# Tuning a minibinder against assimilatory sulfite reductase

The target is an assimilatory-type sulfite reductase from Thermodesulfobacteriota, or possibly one domain of it.

Target sequence: MLKDGEKGVIRQRGKDDITYAIAPHVPCGVVKPDQLRSLADVADKYQVSELKITSAARIAIIGLKEDQVDGVWEDLGMDPGHAVGLCVRSIKVCPGIQYCRLAKQDSLEMGMELDRRYHGMVLPSKMKMGVSGCKIQCAENCIKDISLYGTPKGWAVMIGGNGSALPRLADLLVEDLSREKALDMVARIIDYYKEHSKRERMGRMIERMGLDKVKADLLG

Starting binder: GALEEVEDLDEDDAFSFASKYTAEEILSLFLELIEKRAKDPEKRKEAQEEAREIVEENRDNLYEAVLQNIRARQRVVLRQQGLHFFFFF

The predicted pose of the binder on its target:
């Protein structure tokens, strides 16, 4: 019997049997045709219960038995999605300037770079990020621990959102950063969080320490 | 503890959470969260009744019971913040 996170599974309570879900990583929600074909082939071969597109923009494969899990991962050739655990989860990203007329910045490029740097990084608690190409914030910035949105001059950075059962709306930290400075700021926020968190989400840390203090520490 | 887990519970964690608890435990945890956080007695009572209805309607699908309860708590924040906040999808 597998536990949550073991071999990348999410354990589920079945009616008659214990079943498992897995959710392969789909960086920034960008899926390629070969990946969709592999998912479809796996779904047919193992007769899974469902393919579910999740709020984290992953495709969950639902209804696996324990002895199928290793074969499914091998057949997919995709990485685990880190759907559980105290780490950086999948990064939500809107299409951005490459495809959206309203976008001011390339959120896909920024999101891919953040995914490359941070996805799966172990932290004091889970961390969710979002990258939007403009202030409309289609990546749901206001409920993300760290999020960015594009402005005409660069990137705005927001912190401390939480889309949980005890929600918190994110605060604006800084605006109009260049790409390089925005990446530096995200790294600084993550280092700050690792140093100061007491096994809590970033928004809880901010409430405990005070928003003005956290802003001063990050911007000074 | 279980209450701390509910406070940070989001949609990504609903499958794992629902696998750990019975319908009665899920309801009790959401009722406790609401009691702790909703200060207006009338709004608190309405939220607790909604939580009971969600669990009762979804006894055969505890994942859905958890998910709908999370969404119900999120909607309170959106209504309190008014038109000055961006809605998310």
């Amino acid at each position: 019997m597998l536990k949550d996170g073991e071999k990348g599974v999410i354990r589920q309570r079945g009616k008659d049997d214990i079943t498992y879900a897995i959710a392969p990583h789909v960086p920034c929600g960008v899926v390629k045709p070969d990946q969709l074909r592999s998912l479809a082939d796996v779904a047919d071969k193992y007769q899974v219960s469902e393919l579910k597109i999740t709020s984290a923009a992953r495709i969950a494969i639902i209804g696996l038995k324990e002895d199928q899990v290793d074969g499914v991962w091998e057949d997919l050739g995709m990485d685990p999605g880190h759907a559980v655990g105290l780490c950086v989860r999948s990064i939500k990203v809107c299409p951005g300037i490459q495809y959206c007329r309203l976008a001011k910045q390339d959120s896909l490029e920024m999101g891919m770079e953040l995914d490359r740097r941070y996805h799966g990084m172990v932290l004091p608690s889970k961390m969710k990020m979002g990258v939007s190409g403009c202030k409309i914030q289609c990546a749901e910035n206001c409920i993300k621990d760290i999020s960015l949105y594009g402005t005409p001059k660069g990137w705005a950075v927001m912190i401390g959102g939480n889309g949980s059962a005890l929600p918190r709306l994110a605060d604006l930290l800084v605006e109009d950063l260049s790409r390089e400075k925005a990446l530096d700021m995200v790294a600084r926020i993550i280092d700050y969080y690792k140093e100061h968190s007491k096994r809590e989400r970033m928004g809880r840390m901010i409430e405990r320490m005070g928003l003005d203090k956290v802003k001063a520490d990050l911007l000074g | 503890g279980a209450l701390e887990e509910v406070e940070d519970l989001d949609e990504d964690d609903a499958f794992s959470f629902a696998s750990k608890y019975t319908a009665e435990e899920i309801l009790s945890l959401f009722l406790e969260l609401i009691e702790k956080r909703a200060k207006d007695p009338e709004k608190r009572k309405e939220a607790q009744e909604e939580a009971r209805e969600i669990v009762e309607e979804n006894r055969d699908n505890l994942y859905e019971a958890v998910l709908q309860n999370i969404r119900a708590r999120q909607r309170v924040v959106l209504r309190q913040q008014g038109l000055h906040f961006f809605f998310f999808f």

All structures and binding changes here come from computer predictions of the interface, not from measurements.

## The binder's tail and its contacts around target Lys126 and Ala165

Round 1 is Glu53Arg + Phe87His, and the modelled interface improves, making this the working design. Neither binder position, 53 in helix 4 or 87 in the tail, holds a steady target contact before or after. Elsewhere, binder Gln74 settles against target Gly163, and binder Asp8 loses a hydrogen bond to target Asn162. These shifts do not clearly explain the gain.

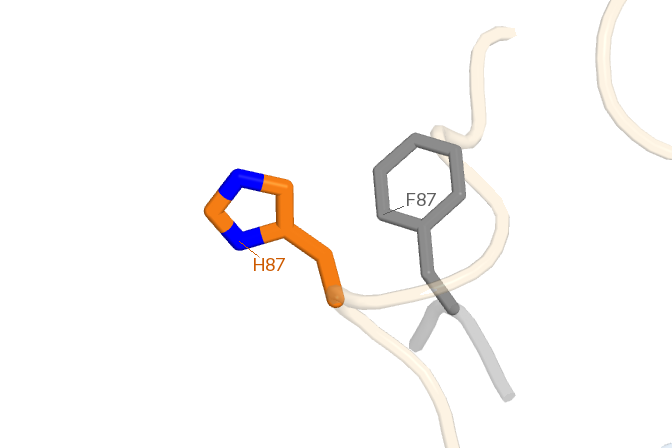
Phe87His, with the old side chain gray and the new one orange; target residues, blue in close-ups, are too distant to appear here. The close-ups each come from a single predicted structure, whose polar contacts are dashed; some don't hold up in repeat predictions, and the text doesn't count them.

Round 2, Asp8Ser + Phe15Ser, underperforms the working design in silico. In helix 1, Ser8 keeps the backbone hydrogen bond to target Lys126 but gives up the salt bridge to target Arg204. In helix 2, Phe15 lies against target Gln12 and Ile62, whereas serine only hydrogen-bonds to Gln12. Losing that nonpolar cover is a plausible cost, though the pair cannot be separated.

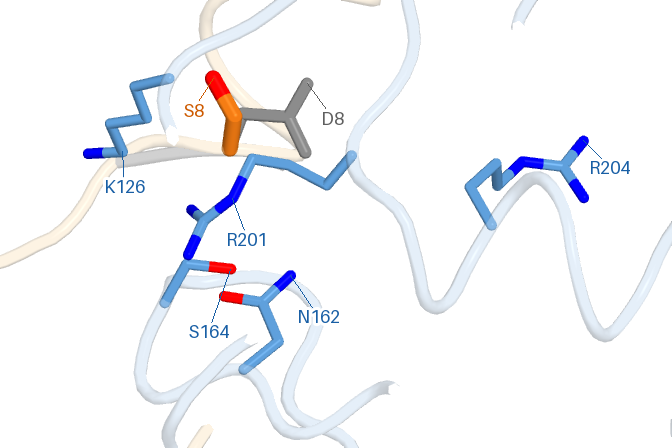
Asp8Ser beside target Lys126, Asn162, Ser164, Arg201 and Arg204.

With Phe30Met + Arg73Ser in round 3, the modelled interaction gets weaker. Binder Phe30, in helix 3, grazes target Ala165, while methionine makes no lasting contact. Ser73, in helix 5, touches that alanine as arginine did and adds a hydrogen bond to its backbone. However, binder Asp10 loses its contacts with target Ser164 and Arg201, which may outweigh the new bond.

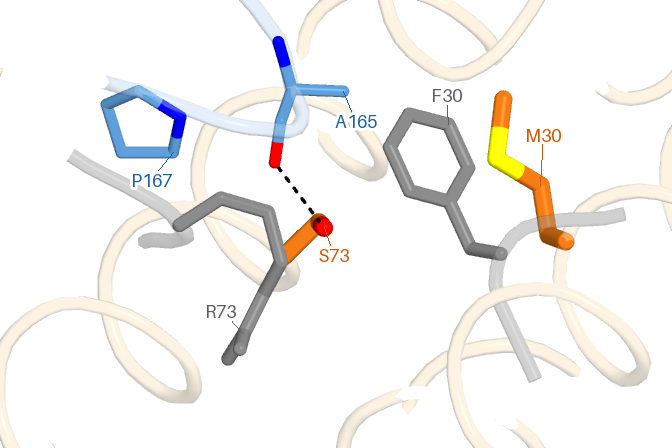
Arg73Ser and Phe30Met with target Ala165 and Pro167.

Round 4 brings Leu9Tyr + Gln81Val, which the calculation strongly disfavors. In the working design, Leu9 sits in the loop after helix 1 and pairs backbone to backbone with target Ala165, while Gln81 in helix 5 rests on target Leu169. The variant cannot be placed reliably, so its contacts are unknown.

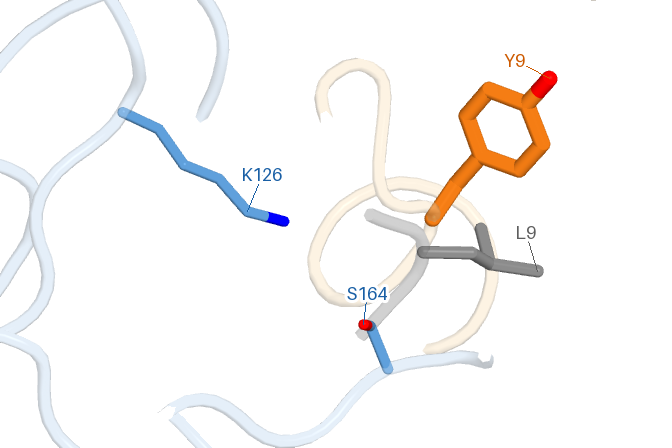
Leu9Tyr near target Lys126 and Ser164.

In round 5, Leu9Glu + Ala18Gly, the modelled interface deteriorates sharply, again leaving no trustworthy binding geometry. Binder Ala18 has no steady target contact, but glycine could loosen helix 2. Both Leu9 replacements fare badly, suggesting that leucine helps position its loop for backbone pairing, although each comes with a second mutation.

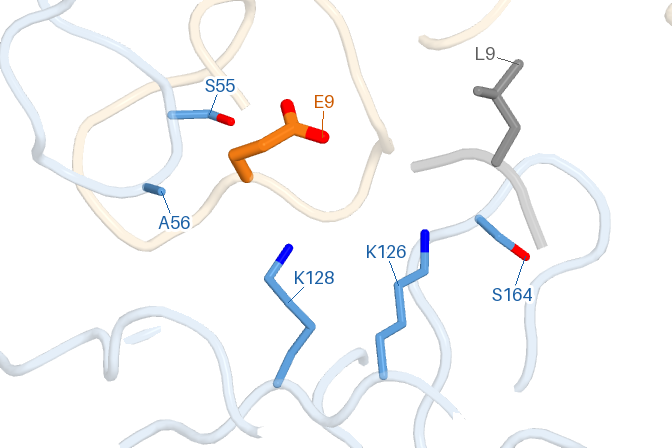
Leu9Glu, laid onto the earlier design's pose, with target Ser55, Ala56, Lys126, Lys128 and Ser164.

## The flanks at target Leu169, Leu166 and Gln12

Phe85Arg, alone in round 6, is expected to reduce affinity. The tail's phenylalanine only brushes target Glu140. Arginine instead forms a salt bridge with target Asp171 and both touches and hydrogen-bonds to target Leu169, but it also approaches target Arg168. Repulsion between the arginines may cancel those gains, and binder Val77 loses its own contact with Leu169.

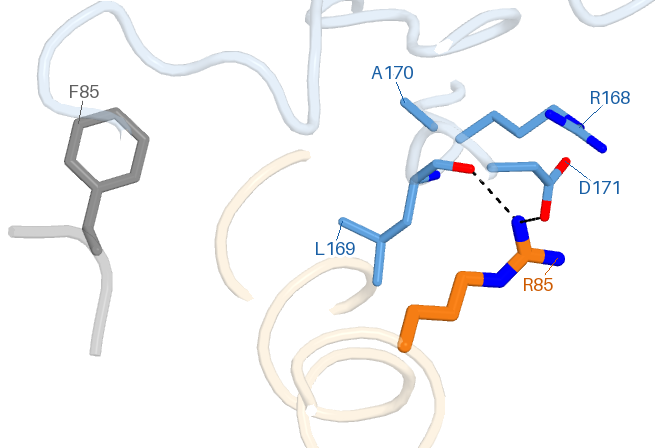
Phe85Arg, with the old binder laid onto the new pose, beside target Arg168, Leu169, Ala170 and Asp171.

Round 7 pairs Arg37Phe + Phe88Asp and is disfavored by the calculation. Binder position 37, in helix 3, leans on target Leu166 with either side chain, and tail position 88 has no stable partner either way. Binder Glu7 gains a salt bridge to target Arg204, but helix 5 loses packing against target Gly163 and Leu169, possibly the greater cost.

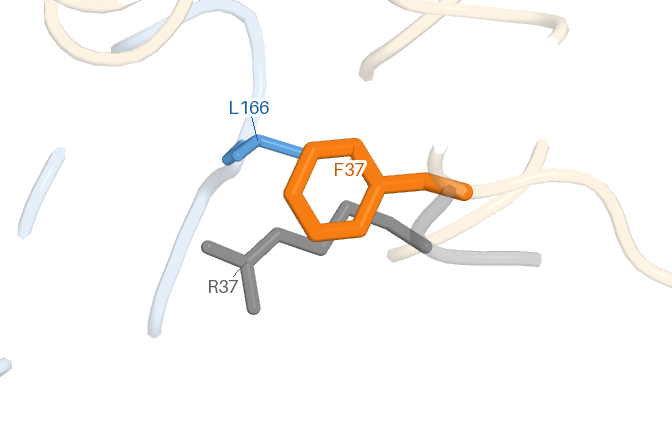
Arg37Phe next to target Leu166.

Round 8 is Ser19Trp, and the modelled interaction gets much weaker. The serine in helix 2 fits against target Gln12 and Arg13, and tryptophan still reaches both. The losses appear farther away: binder Asp10 parts from target Arg201, and helix 5 again loses packing at target Gly163 and Leu169. The bulky ring may shift how the whole binder sits.

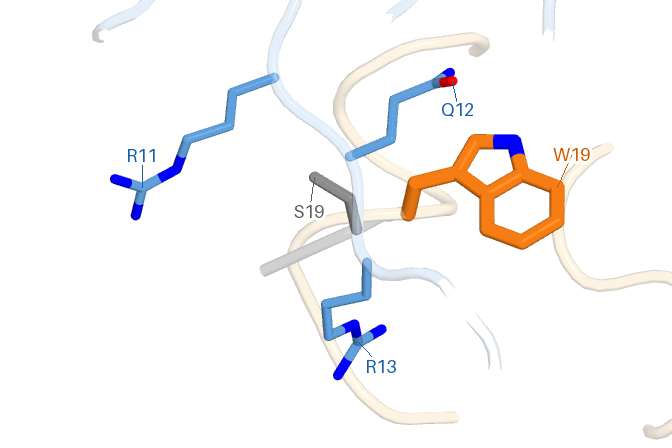
Ser19Trp with target Arg11, Gln12 and Arg13.

## The target's basic patch and Gly163 loop

Asp8Lys + Asp10Gln, in round 9, underperforms badly in silico and yields no dependable pose. Binder Asp10 normally forms salt bridges with target Lys126, Lys128 and Arg201, and Asp8 with target Arg204. Removing both acids while adding a positive charge probably suits this basic surface poorly.

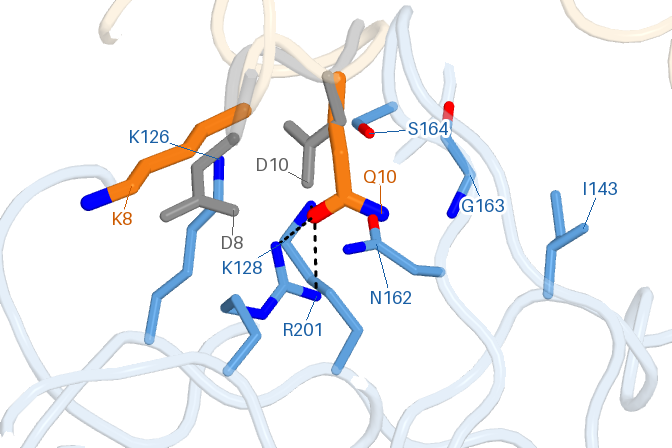
Asp10Gln and Asp8Lys amid target residues including Lys126, Lys128, Ser164 and Arg201.

Round 10, Leu33Phe, leaves the modelled interface essentially unchanged and is not kept. Either side chain reaches target Ala165 from helix 3. New contacts, including a salt bridge from binder Asp12 to target Arg58, come with lost packing along helix 5. The position seems to tolerate a larger hydrophobic residue without benefiting.

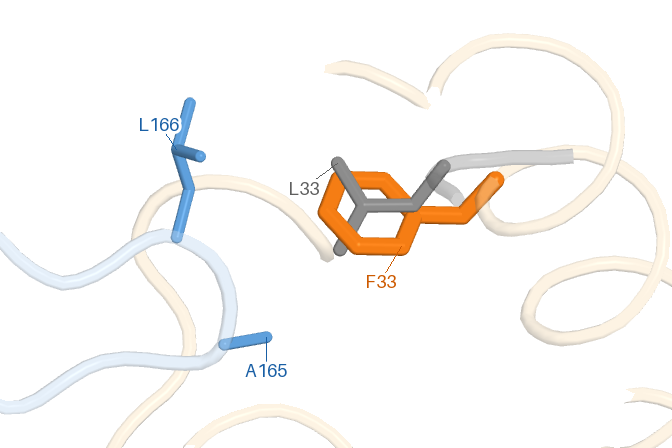
Leu33Phe beside target Ala165 and Leu166.

For round 11, Ser16His + Gln74Asn, the modelled interface deteriorates. In helix 2, His16 keeps serine's hydrogen bond to target Asp4 and adds packing on target Asp4, Ile10 and Val84. The shorter Asn74 still bonds to the backbone of target Gly163 and now also to Ser164. Binder Asp8 loses its salt bridge to target Arg204, but the contacts give no clear explanation.

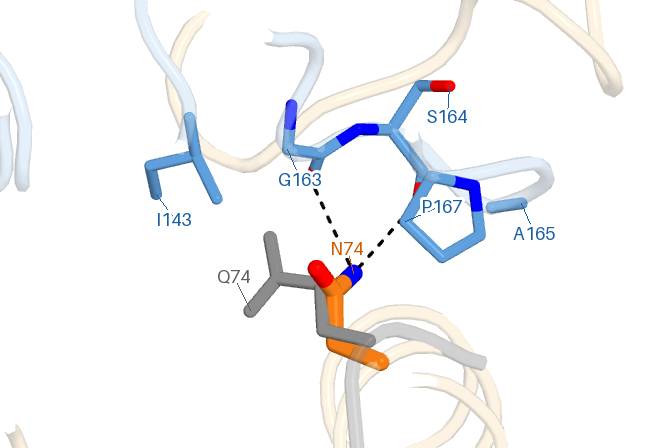
Gln74Asn with target Ile143, Gly163, Ser164, Ala165 and Pro167.

Round 12 is Arg37His, which outperforms in silico and joins the working design. Histidine lies against target Leu166 just as arginine did, and binder Asp12 gains a salt bridge to target Arg58. A compact, mostly neutral residue may suit this generally basic region. Phenylalanine also removes the charge in round 7, so either the side chain's shape and polarity matter or Phe88Asp masks a benefit there.

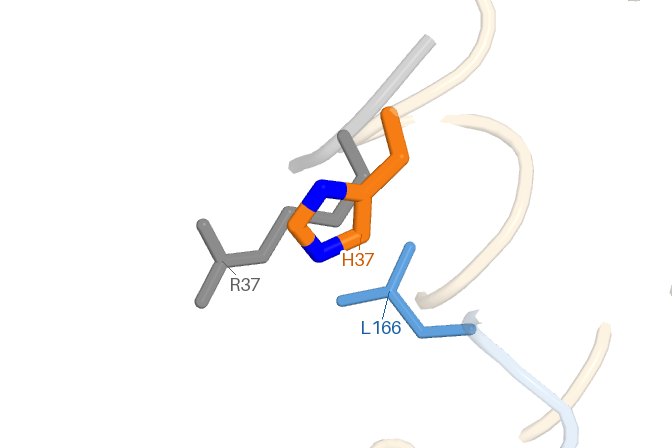
Arg37His next to target Leu166.

In round 13, Asp8Asn + Gln81Lys is expected to enhance affinity, and both mutations are carried forward. Binder Asn8 retains the backbone bond to target Lys126 without the salt bridge to target Arg204, so that bridge looks dispensable. Lys81 preserves glutamine's contact with target Leu169. Meanwhile, binder Phe85 nestles against target Glu140, Cys142 and Ile143. This tail packing may explain the gain, but neither mutation can be credited alone.

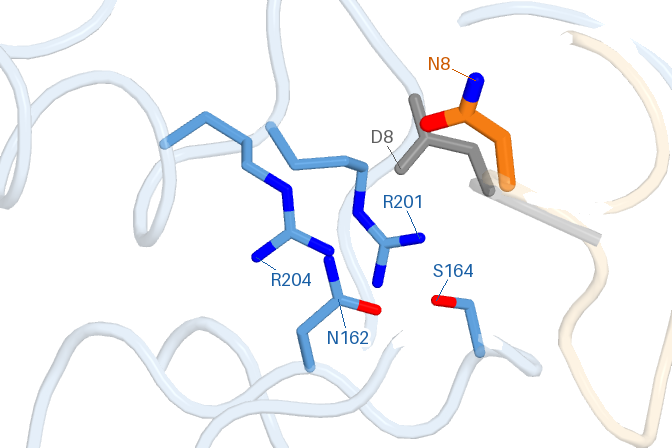
Asp8Asn near target Asn162, Ser164, Arg201 and Arg204.

With Asp10Asn + Leu78Ile in round 14, the modelled interaction becomes far weaker. Binder Asn10 still touches target Ser164, but a hydrogen bond to target Arg201 replaces the salt bridges to Lys126 and Arg201. In helix 5, Ile78 loses leucine's faint contacts with target Cys142 and Leu169, and the packing of binder Phe85 disappears too. Since asparagine nearly matches aspartate in shape, charge is a likely factor, though Ile78 may contribute.

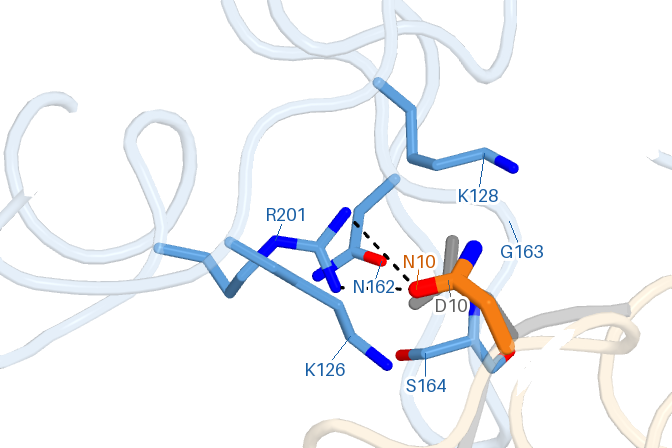
Asp10Asn among target residues including Lys126, Lys128, Ser164 and Arg201.

Round 15, Tyr63His + Gln74Met, is heavily disfavored by the calculation. Both positions belong to binder helix 5. Tyr63 skims target Lys52, Thr54 and Ser55, while histidine finds no steady partner. Met74 touches target Pro167, but its side chain cannot donate glutamine's hydrogen bond to the backbone of target Gly163, which may remove an anchor for the helix.

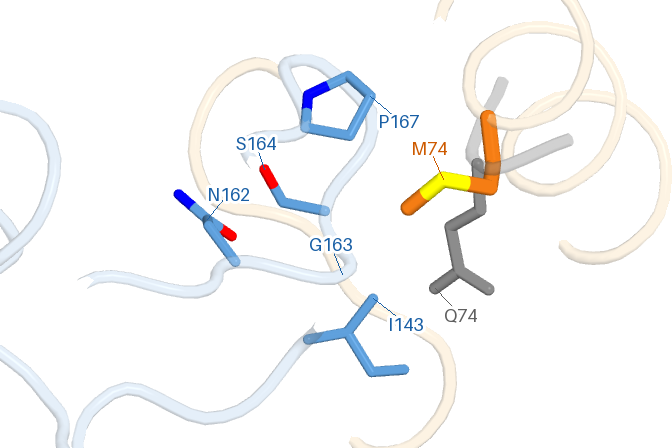
Gln74Met with target Ile143, Asn162, Gly163, Ser164 and Pro167.

## The whole interface

The best design is the one from round 13, carrying Asp8Asn + Arg37His + Glu53Arg + Gln81Lys + Phe87His. It far outperforms the start in silico, and its interface is predicted with confidence.

Final binder: GALEEVENLDEDDAFSFASKYTAEEILSLFLELIEKHAKDPEKRKEAQEEARRIVEENRDNLYEAVLQNIRARQRVVLRQKGLHFFHFF

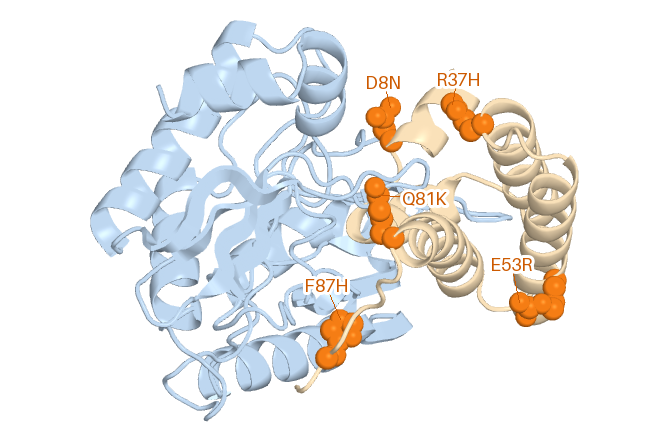
The final complex, with the target pale blue, the binder pale orange and side chains that differ from the start as orange spheres.

The predictions favor an acidic binder segment, Asp10, Asp12 and Asp13, facing target Arg89, Lys126, Lys128 and Arg201. Position 10 appears to need its charge, while position 8 can be a neutral asparagine. Along the target's Gly163 to Leu169 loop, they favor binder Leu9 and Gln74 for hydrogen bonds to the backbone, histidine at 37, and nonpolar packing from Phe30, Val77 and leucine or phenylalanine at 33.

On the flanks, the favored binder keeps aromatic Phe15 and small Ser19 near target Gln12, a long side chain at 81, and Phe85 against target Cys142 and Ile143. Its tail also places His87 on target Glu140, Phe88 on target Ile136 and Phe89 on target Pro95.

The clearest things to avoid, each tested alone, are tryptophan at 19 and arginine at 85. Paired mutations also argue against replacing Leu9, neutralizing Asp10 or changing Gln74.